# Recognition of L-threonylcarbamoyladenylate synthase by a minibinder

The target was L-threonylcarbamoyladenylate synthase from a Nitrososphaerales archaeon, an enzyme that makes a precursor for tRNA modification. Its site consisted mostly of loops, bordered by strands, with many basic side chains and a small nonpolar patch.

Target sequence: MRPIKIMECASEEAIKEAARVVSQGGLVVYPTDTVYGLGCDPFNGNAVDRIFKVKGRPSRPMPILVSSIERAEQLVELGKVGAVLASKFWPGALTIVAPIKVNISLPENLTCGFKTLGVRVPNHNCALKLIGGAGGFLVGTSANRSGEKPSLTVEEAVNSLQQSVDIYLDGGRVMLGRESTVLDISREEPVVVREGAISKETIFGVLRSVGLI

Starting binder, 92 residues: MKVLGYELFEMEYPDDDGSDYALIYLEDENGEEYIVMIYPYNDKEIGLILHTKDGKVLKNKKKKIPKKLKFTEENIEFFIEQAMKLLKEYQQ

In silico complex, binder last:
Amino acid sequence: MRPIKIMECASEEAIKEAARVVSQGGLVVYPTDTVYGLGCDPFNGNAVDRIFKVKGRPSRPMPILVSSIERAEQLVELGKVGAVLASKFWPGALTIVAPIKVNISLPENLTCGFKTLGVRVPNHNCALKLIGGAGGFLVGTSANRSGEKPSLTVEEAVNSLQQSVDIYLDGGRVMLGRESTVLDISREEPVVVREGAISKETIFGVLRSVGLI
Amino acid sequence: MKVLGYELFEMEYPDDDGSDYALIYLEDENGEEYIVMIYPYNDKEIGLILHTKDGKVLKNKKKKIPKKLKFTEENIEFFIEQAMKLLKEYQQ
């Protein structure tokens, strides 16, 4: 059995090592503002398959965490609604599901064949540095076996995923302890897929205040 | 086409991974096996994903439902019907 590799995320060395792991198709656990994330290179279909297997996750689309709004716009069509939401809530606990740009090719097992993608700029310095070091894009799903409680500390993530992950970044206890809110803006009217850390009322209040709904 | 079985999963935490879902196991006339994963997308829709045993995605859809459905034995006939429909649509 390999020893479990845990590094403090504040270390520049830890970020470089985790980014190297990602570039080689490895799996990384990392802190975010919401919960601990489990990630890989979203353009590497074999790495994406590993995430499904280690989580025991059914074939459902997974979001991509991005280092900036500019990176999000390289993947998806945010439009006016998405731009307002990104400017107000990012970095932060809002995942925006939007149409994938026509020139972007992502693995089918990541998108499950849908033409939309969830994207978010997380509000956590370690996550942002790791995502940036990995090229601007990182798969972001919760760091736990499917059906278990989301991990709020690196110790909880290790207890759940053990040796199945190539590196764990320890950023202490996450700030929010709830998953992001997921809003689908790919159709005529926004649809709340999941209400998480940001209330539906807050989101729709912003959209109404600028006349978008 | 033939239903090989199903599984229903109750999730304690409705989070990133964690809504209830169903897996419907199907076999076509040629003996090829398929899995349809069905999950709640929002209060008015379910998602359906057809894939091979080894996880290759073949077809997907979102379907409007008149009310939120429980992922229990109460609704299994409906989920099976939708899974079989999706496989038929894929094979057209």

All structures and binding effects described here were computed, not measured. Each step made replacements in the template, the best design up to that point. Target residues are labelled as such; all others belong to the binder.

## Strand contacts and the binder's acidic loop

Step 1, Glu45→Tyr, replaced a fourth-strand residue that formed a salt bridge with target Arg187. Upon this replacement, the predicted complex formed less readily. Tyrosine still lay against the arginine, suggesting that contact could not substitute for charge.

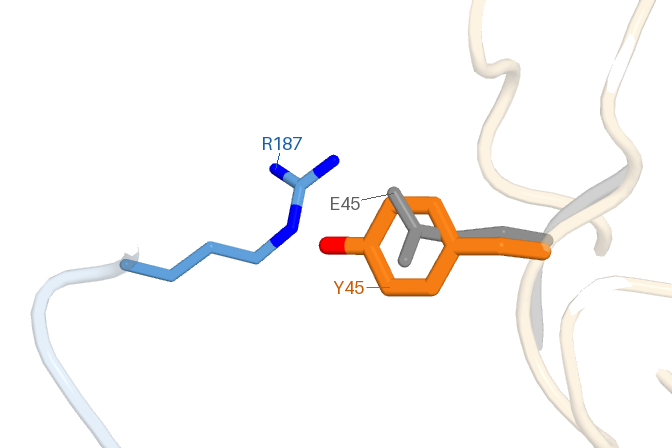
Glu45→Tyr beside target Arg187, with the old side chain gray, the new one orange and target residues blue. The close-ups each come from a single predicted structure, whose polar contacts are dashed; only those that persist from model to model count as bonds in the text.

Step 2 combined Glu45→Lys, at the same bridge, with Lys62→Tyr, which rested on target Phe114. According to the prediction, the pair made the binder worse at holding the target. Tyr62 kept that contact, but Lys45 approached target Arg187, making repulsion a plausible cause.

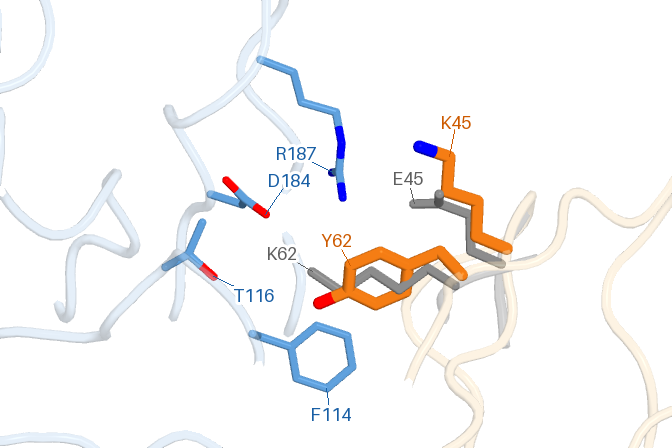
Glu45→Lys and Lys62→Tyr near target Phe114 and Arg187.

Step 3, Met11→Leu, altered a loop residue touching target Ser146 and Gly147. This binder was a computed hit comparable to the template, and was not kept. Leucine reached only the glycine, so the serine contact appeared dispensable.

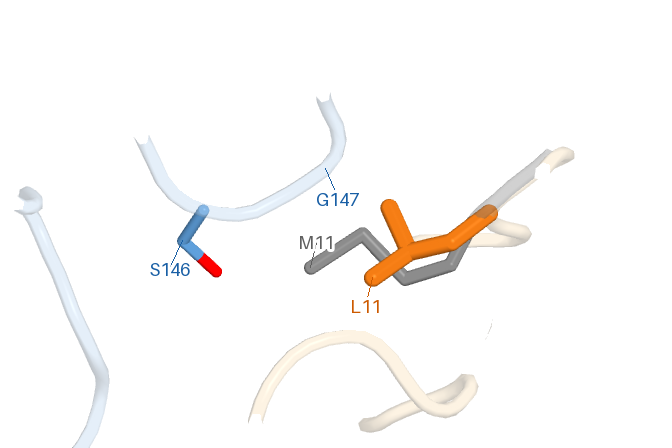
Met11→Leu beside target Ser146 and Gly147.

Step 4 paired Asp16→Gln, against target Glu179, with Ile49→Val, against target Cys112 and Phe114. The change decreased the binder's predicted affinity. Gln16 met target Arg194 instead, while the smaller Val49 retained both partners. Either replacement could have been responsible.

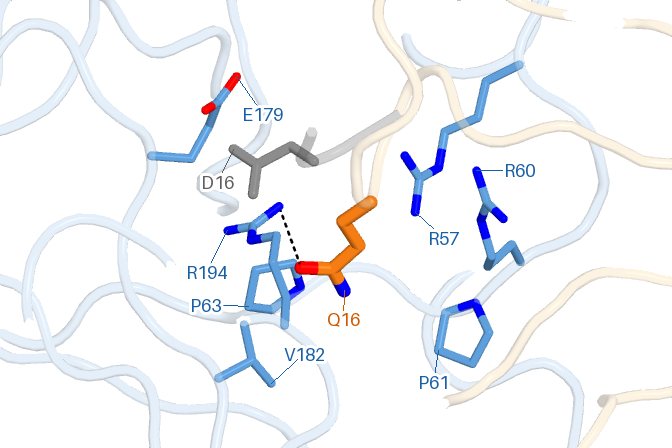
Asp16→Gln among target Arg57, Glu179 and Arg194.

Step 5, Asp16→Arg, changed only that neighbor of target Glu179. When it was introduced, modelled binding weakened. Arginine merely grazed target Glu179 and Arg194; a long cation probably suited this largely basic region poorly.

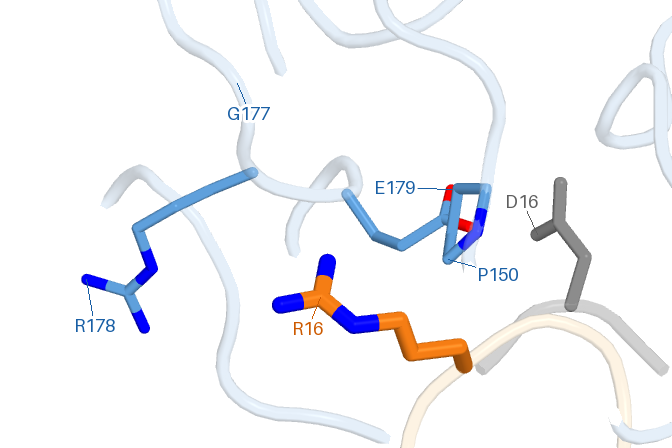
Asp16→Arg near target Arg178 and Glu179, with the old binder laid onto the new pose.

## The loop and the sheet's hydrogen bonds

Step 6 made Asp15→Phe and Tyr41→His. Asp15 had skimmed target Pro150, Glu179 and Arg194, while Tyr41 hydrogen-bonded to target Asp184 and leaned on target Val193. The variant's predicted binding was far weaker than the template's. It could not be placed reliably, leaving the cause unresolved.

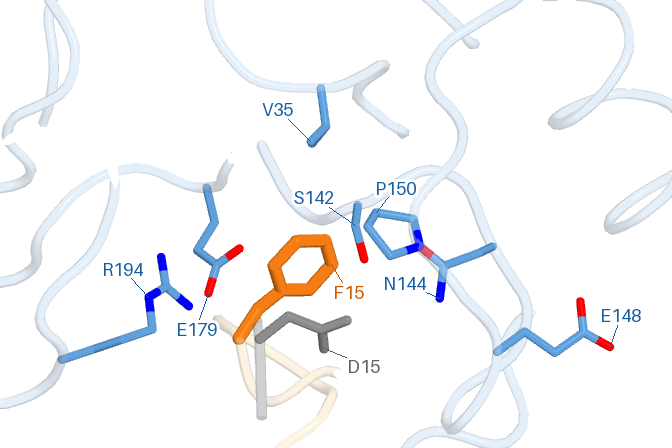
Asp15→Phe near target Pro150, Glu179 and Arg194.

Step 7, Asn60→Leu, replaced a fifth-strand residue that hydrogen-bonded to the backbone of target Cys112 and Gly113 and touched target Phe114. Upon replacement, the complex was predicted to form far less readily. No dependable arrangement emerged, possibly because leucine's side chain cannot make hydrogen bonds.

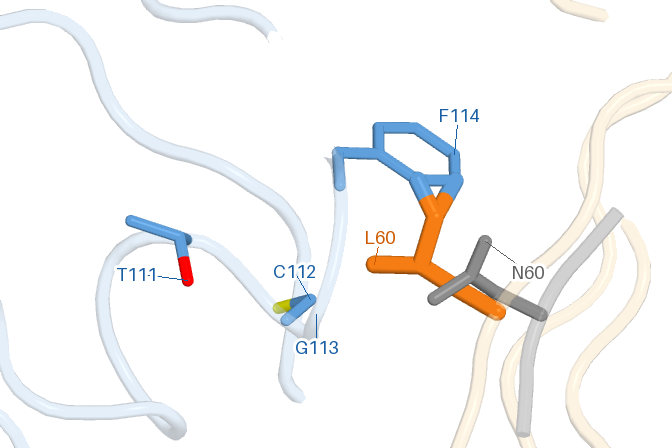
Asn60→Leu beside target Cys112, Gly113 and Phe114.

Step 8, Asp15→Leu, altered the loop position lightly touching target Pro150, Glu179 and Arg194. By the prediction, the binder held the target less well. The Leu15 backbone bonded to target Arg194, but Met11 lost target Ser146 and Asp17 lost its bond to target Thr141. A hydrophobic residue may have unsettled this polar loop.

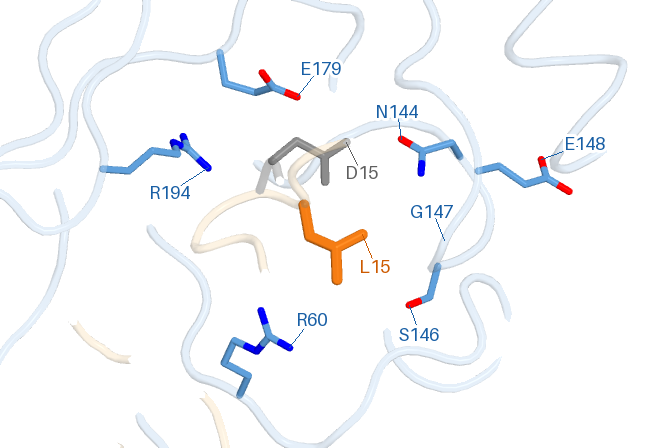
Asp15→Leu near target Ser146, Glu179 and Arg194.

Step 9 joined Glu45→Gly, at the bridge to target Arg187, with Leu48→Asn, which brushed target Phe114. This binder was a far weaker computed hit, with no trustworthy bound geometry. Lost charge or a destabilized fourth strand could have contributed.

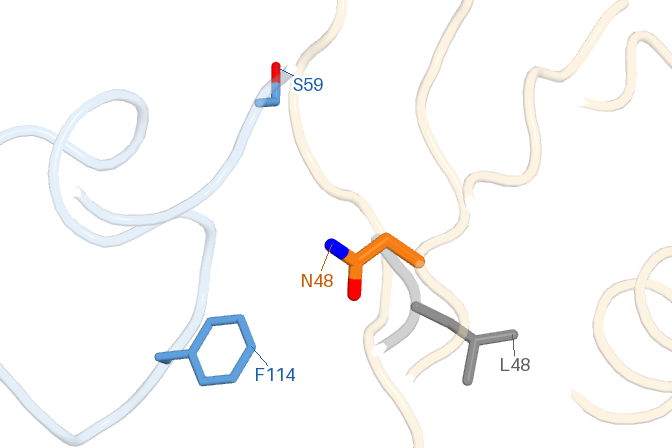
Leu48→Asn near target Ser59 and Phe114.

Step 10, Asn60→Ser, shortened the residue bonded to the backbone of target Cys112 and Gly113. The change increased predicted affinity, and the variant became the template. Serine preserved those bonds and the contact with target Phe114, while Asp17 lost its bridge to target Lys55. A smaller polar group may have fitted more easily, although the contacts alone did not explain the gain.

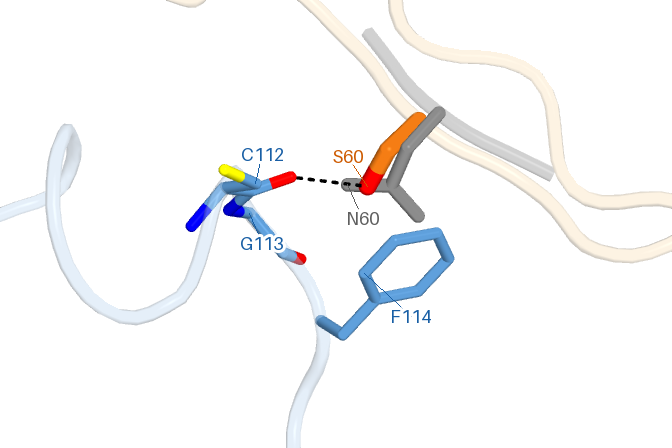
Asn60→Ser beside target Cys112, Gly113 and Phe114.

## The sheet face and the target's charged residues

Step 11 combined Tyr21→Thr, against target Pro58, with Tyr41→Phe, at the hydrogen bond to target Asp184. When both entered the template, modelled binding weakened. Thr21 only grazed target Arg60, Phe41 shifted to target Phe114, and the acidic loop exchanged several partners. Loss of ring packing against the proline was one possible cause.

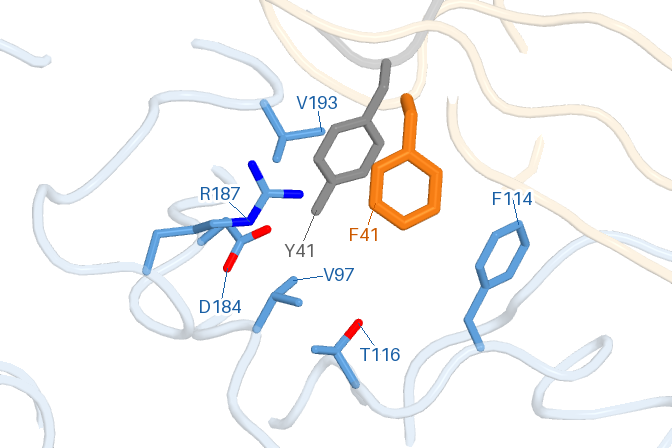
Tyr41→Phe among target Phe114, Asp184 and Val193.

Step 12 made Asp17→Glu and Ser60→Gln, lengthening the salt-bridge partner of target Arg57 and the hydrogen-bond partner of target Cys112 and Gly113. Predicted binding was weaker than in the template. Glu17 kept its contacts, but Gln60 lost the bond to target Cys112, and Asp16 lost one to target Ser142. Extra length may have disturbed either site.

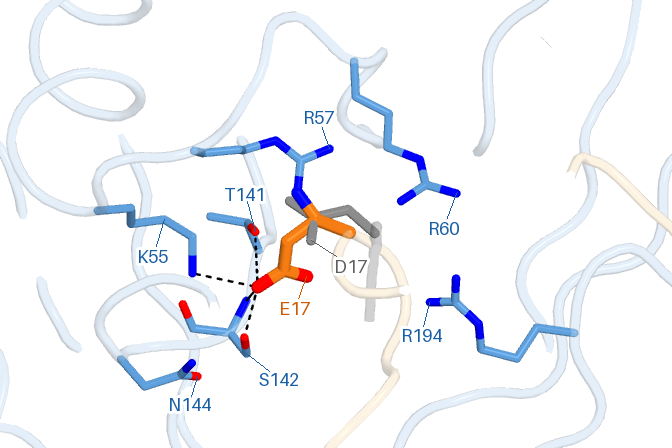
Asp17→Glu near target Lys55, Arg57 and Arg60.

Step 13, Tyr41→Glu, replaced the ring adjoining target Asp184 and Val193. Upon this change, the modelled complex formed less readily. Glu41 sat near the target's aspartate, probably repelling it, and Ser60 lost its bond to target Gly113.

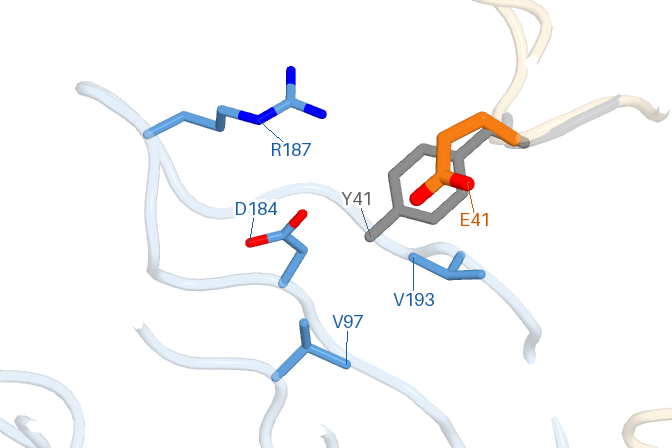
Tyr41→Glu beside target Asp184 and Val193.

Step 14 made Asp15→Glu and Glu45→Arg, at residues then bridged to target Lys55 and Arg187, respectively. According to the prediction, the binder became far worse at holding the target. Its position was uncertain; repulsion between arginines would fit the earlier results at position 45, but was not isolated.

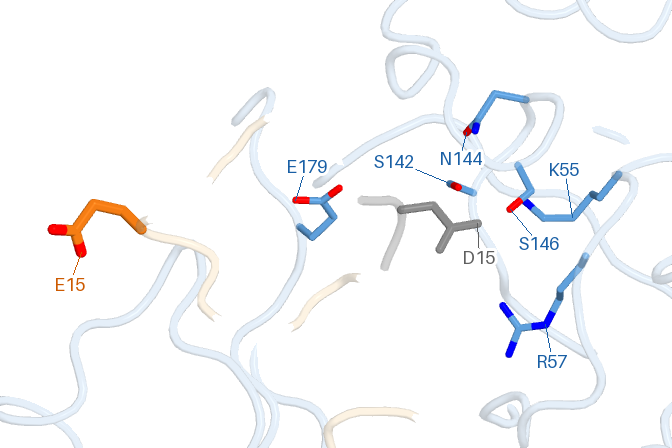
Asp15→Glu near target Lys55 and Glu179, with the variant laid onto the earlier design's pose.

Step 15 paired Pro14→Lys, in glancing contact with target Glu179, with Met37→Val, against target Pro58 and Arg60. This binder was a stronger computed hit and became the template. Lys14 found no steady partner, Val37 retained only the proline, and Asp15 settled against target Pro150 and Glu179. The contacts offered no clear explanation; a freer loop or valine's preference for strands might have helped.

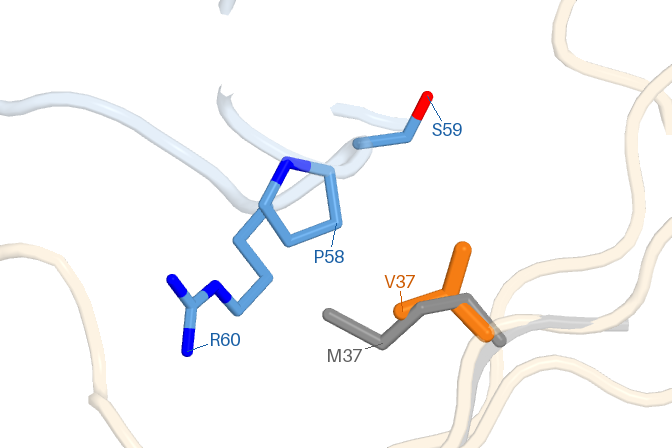
Met37→Val beside target Pro58, Ser59 and Arg60.

## The target's Phe114 patch and nearby strands

Step 16 combined Tyr41→Phe, at the bond to target Asp184, with Lys62→Tyr, which touched target Phe114 near the like-charged target Arg187. The change left predicted affinity about the same and was not kept. Phe41 rested on target Asp184 and Val193, and Tyr62 on target Phe114. Either the Tyr41 hydroxyl mattered little or opposing effects cancelled.

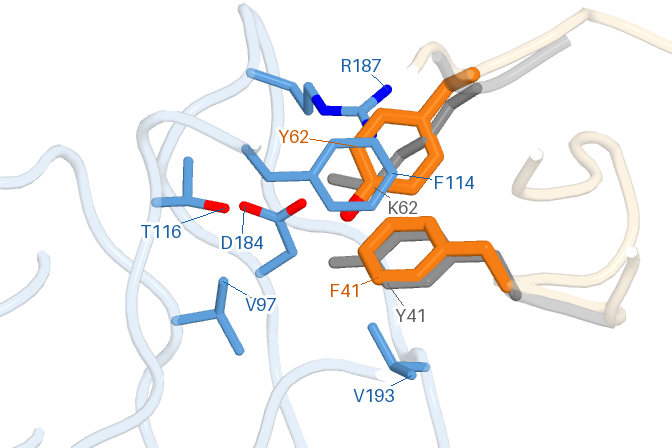
Tyr41→Phe and Lys62→Tyr among target Phe114, Asp184, Arg187 and Val193.

Step 17 coupled the same Lys62→Tyr with Asp15→Ser. Asp15 had hydrogen-bonded to target Ser142 and Asn144 while lying against target Pro150 and the acidic Glu179. When the pair was introduced, modelled binding improved, and both were carried forward. Ser15 touched target Glu179 and bonded through its backbone to target Arg194; Tyr62 lay on target Phe114. Each replacement removed a like-charge encounter, so either or both may have helped.

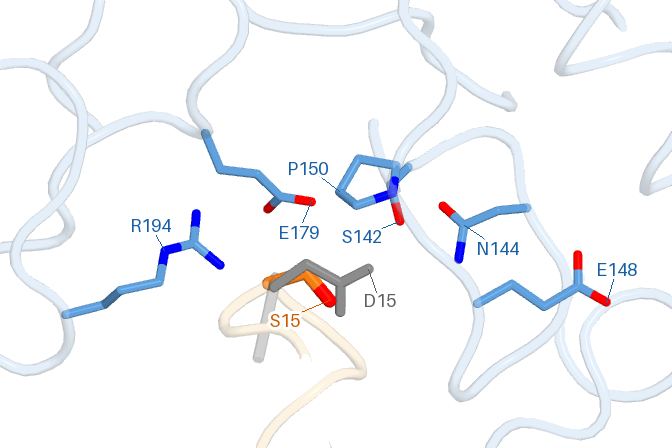
Asp15→Ser near target Ser142, Asn144, Glu179 and Arg194.

Step 18, Asn42→Phe, enlarged a residue resting on target Val191. The variant's predicted binding was about as strong as the template's, and it was not kept. The ring touched the same valine, apparently gaining little from its added surface.

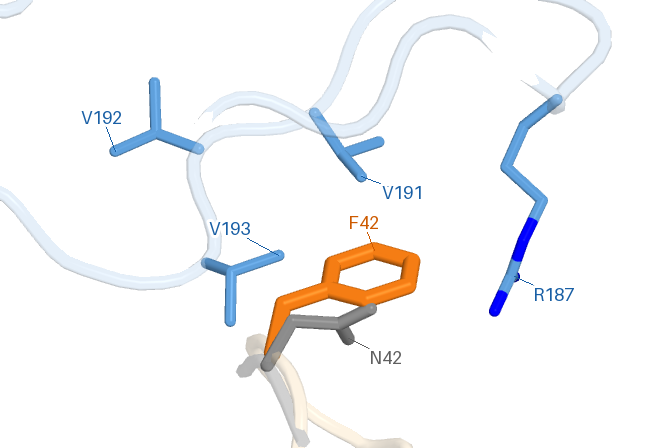
Asn42→Phe near target Val191, Val192 and Val193.

## The assembled interface

The best design came from step 17 and carried Pro14→Lys, Asp15→Ser, Met37→Val, Asn60→Ser and Lys62→Tyr. It was predicted to bind far better than the starting design, with a confidently modelled interface.

Final sequence: MKVLGYELFEMEYKSDDGSDYALIYLEDENGEEYIVVIYPYNDKEIGLILHTKDGKVLKSKYKKIPKKLKFTEENIEFFIEQAMKLLKEYQQ

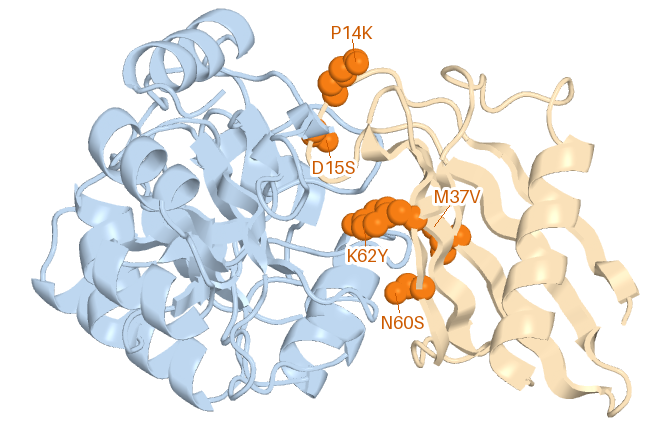
The final complex, with the target pale blue, the binder pale orange and side chains differing from the start as orange spheres.

On the sheet, the predictions favored an acid at position 45 facing target Arg187, an aromatic ring at 41 beside target Asp184 and Val193, and a small polar residue at 60 for the backbone of target Cys112 to Phe114. Ile49 and Tyr62 covered target Phe114, while Tyr21 and Val37 covered target Pro58, although none of these was tested alone.

In the loop, the favored design kept Asp16 and Asp17 near target Lys55, Arg57 and Thr141, with a small neutral residue at 15 beside target Glu179. Positions 11 and 42 tolerated the replacements tried. The predictions disfavored variants with arginine at 16, large hydrophobic residues at 15, an acid at 41, no acid at 45, or leucine or glutamine at 60.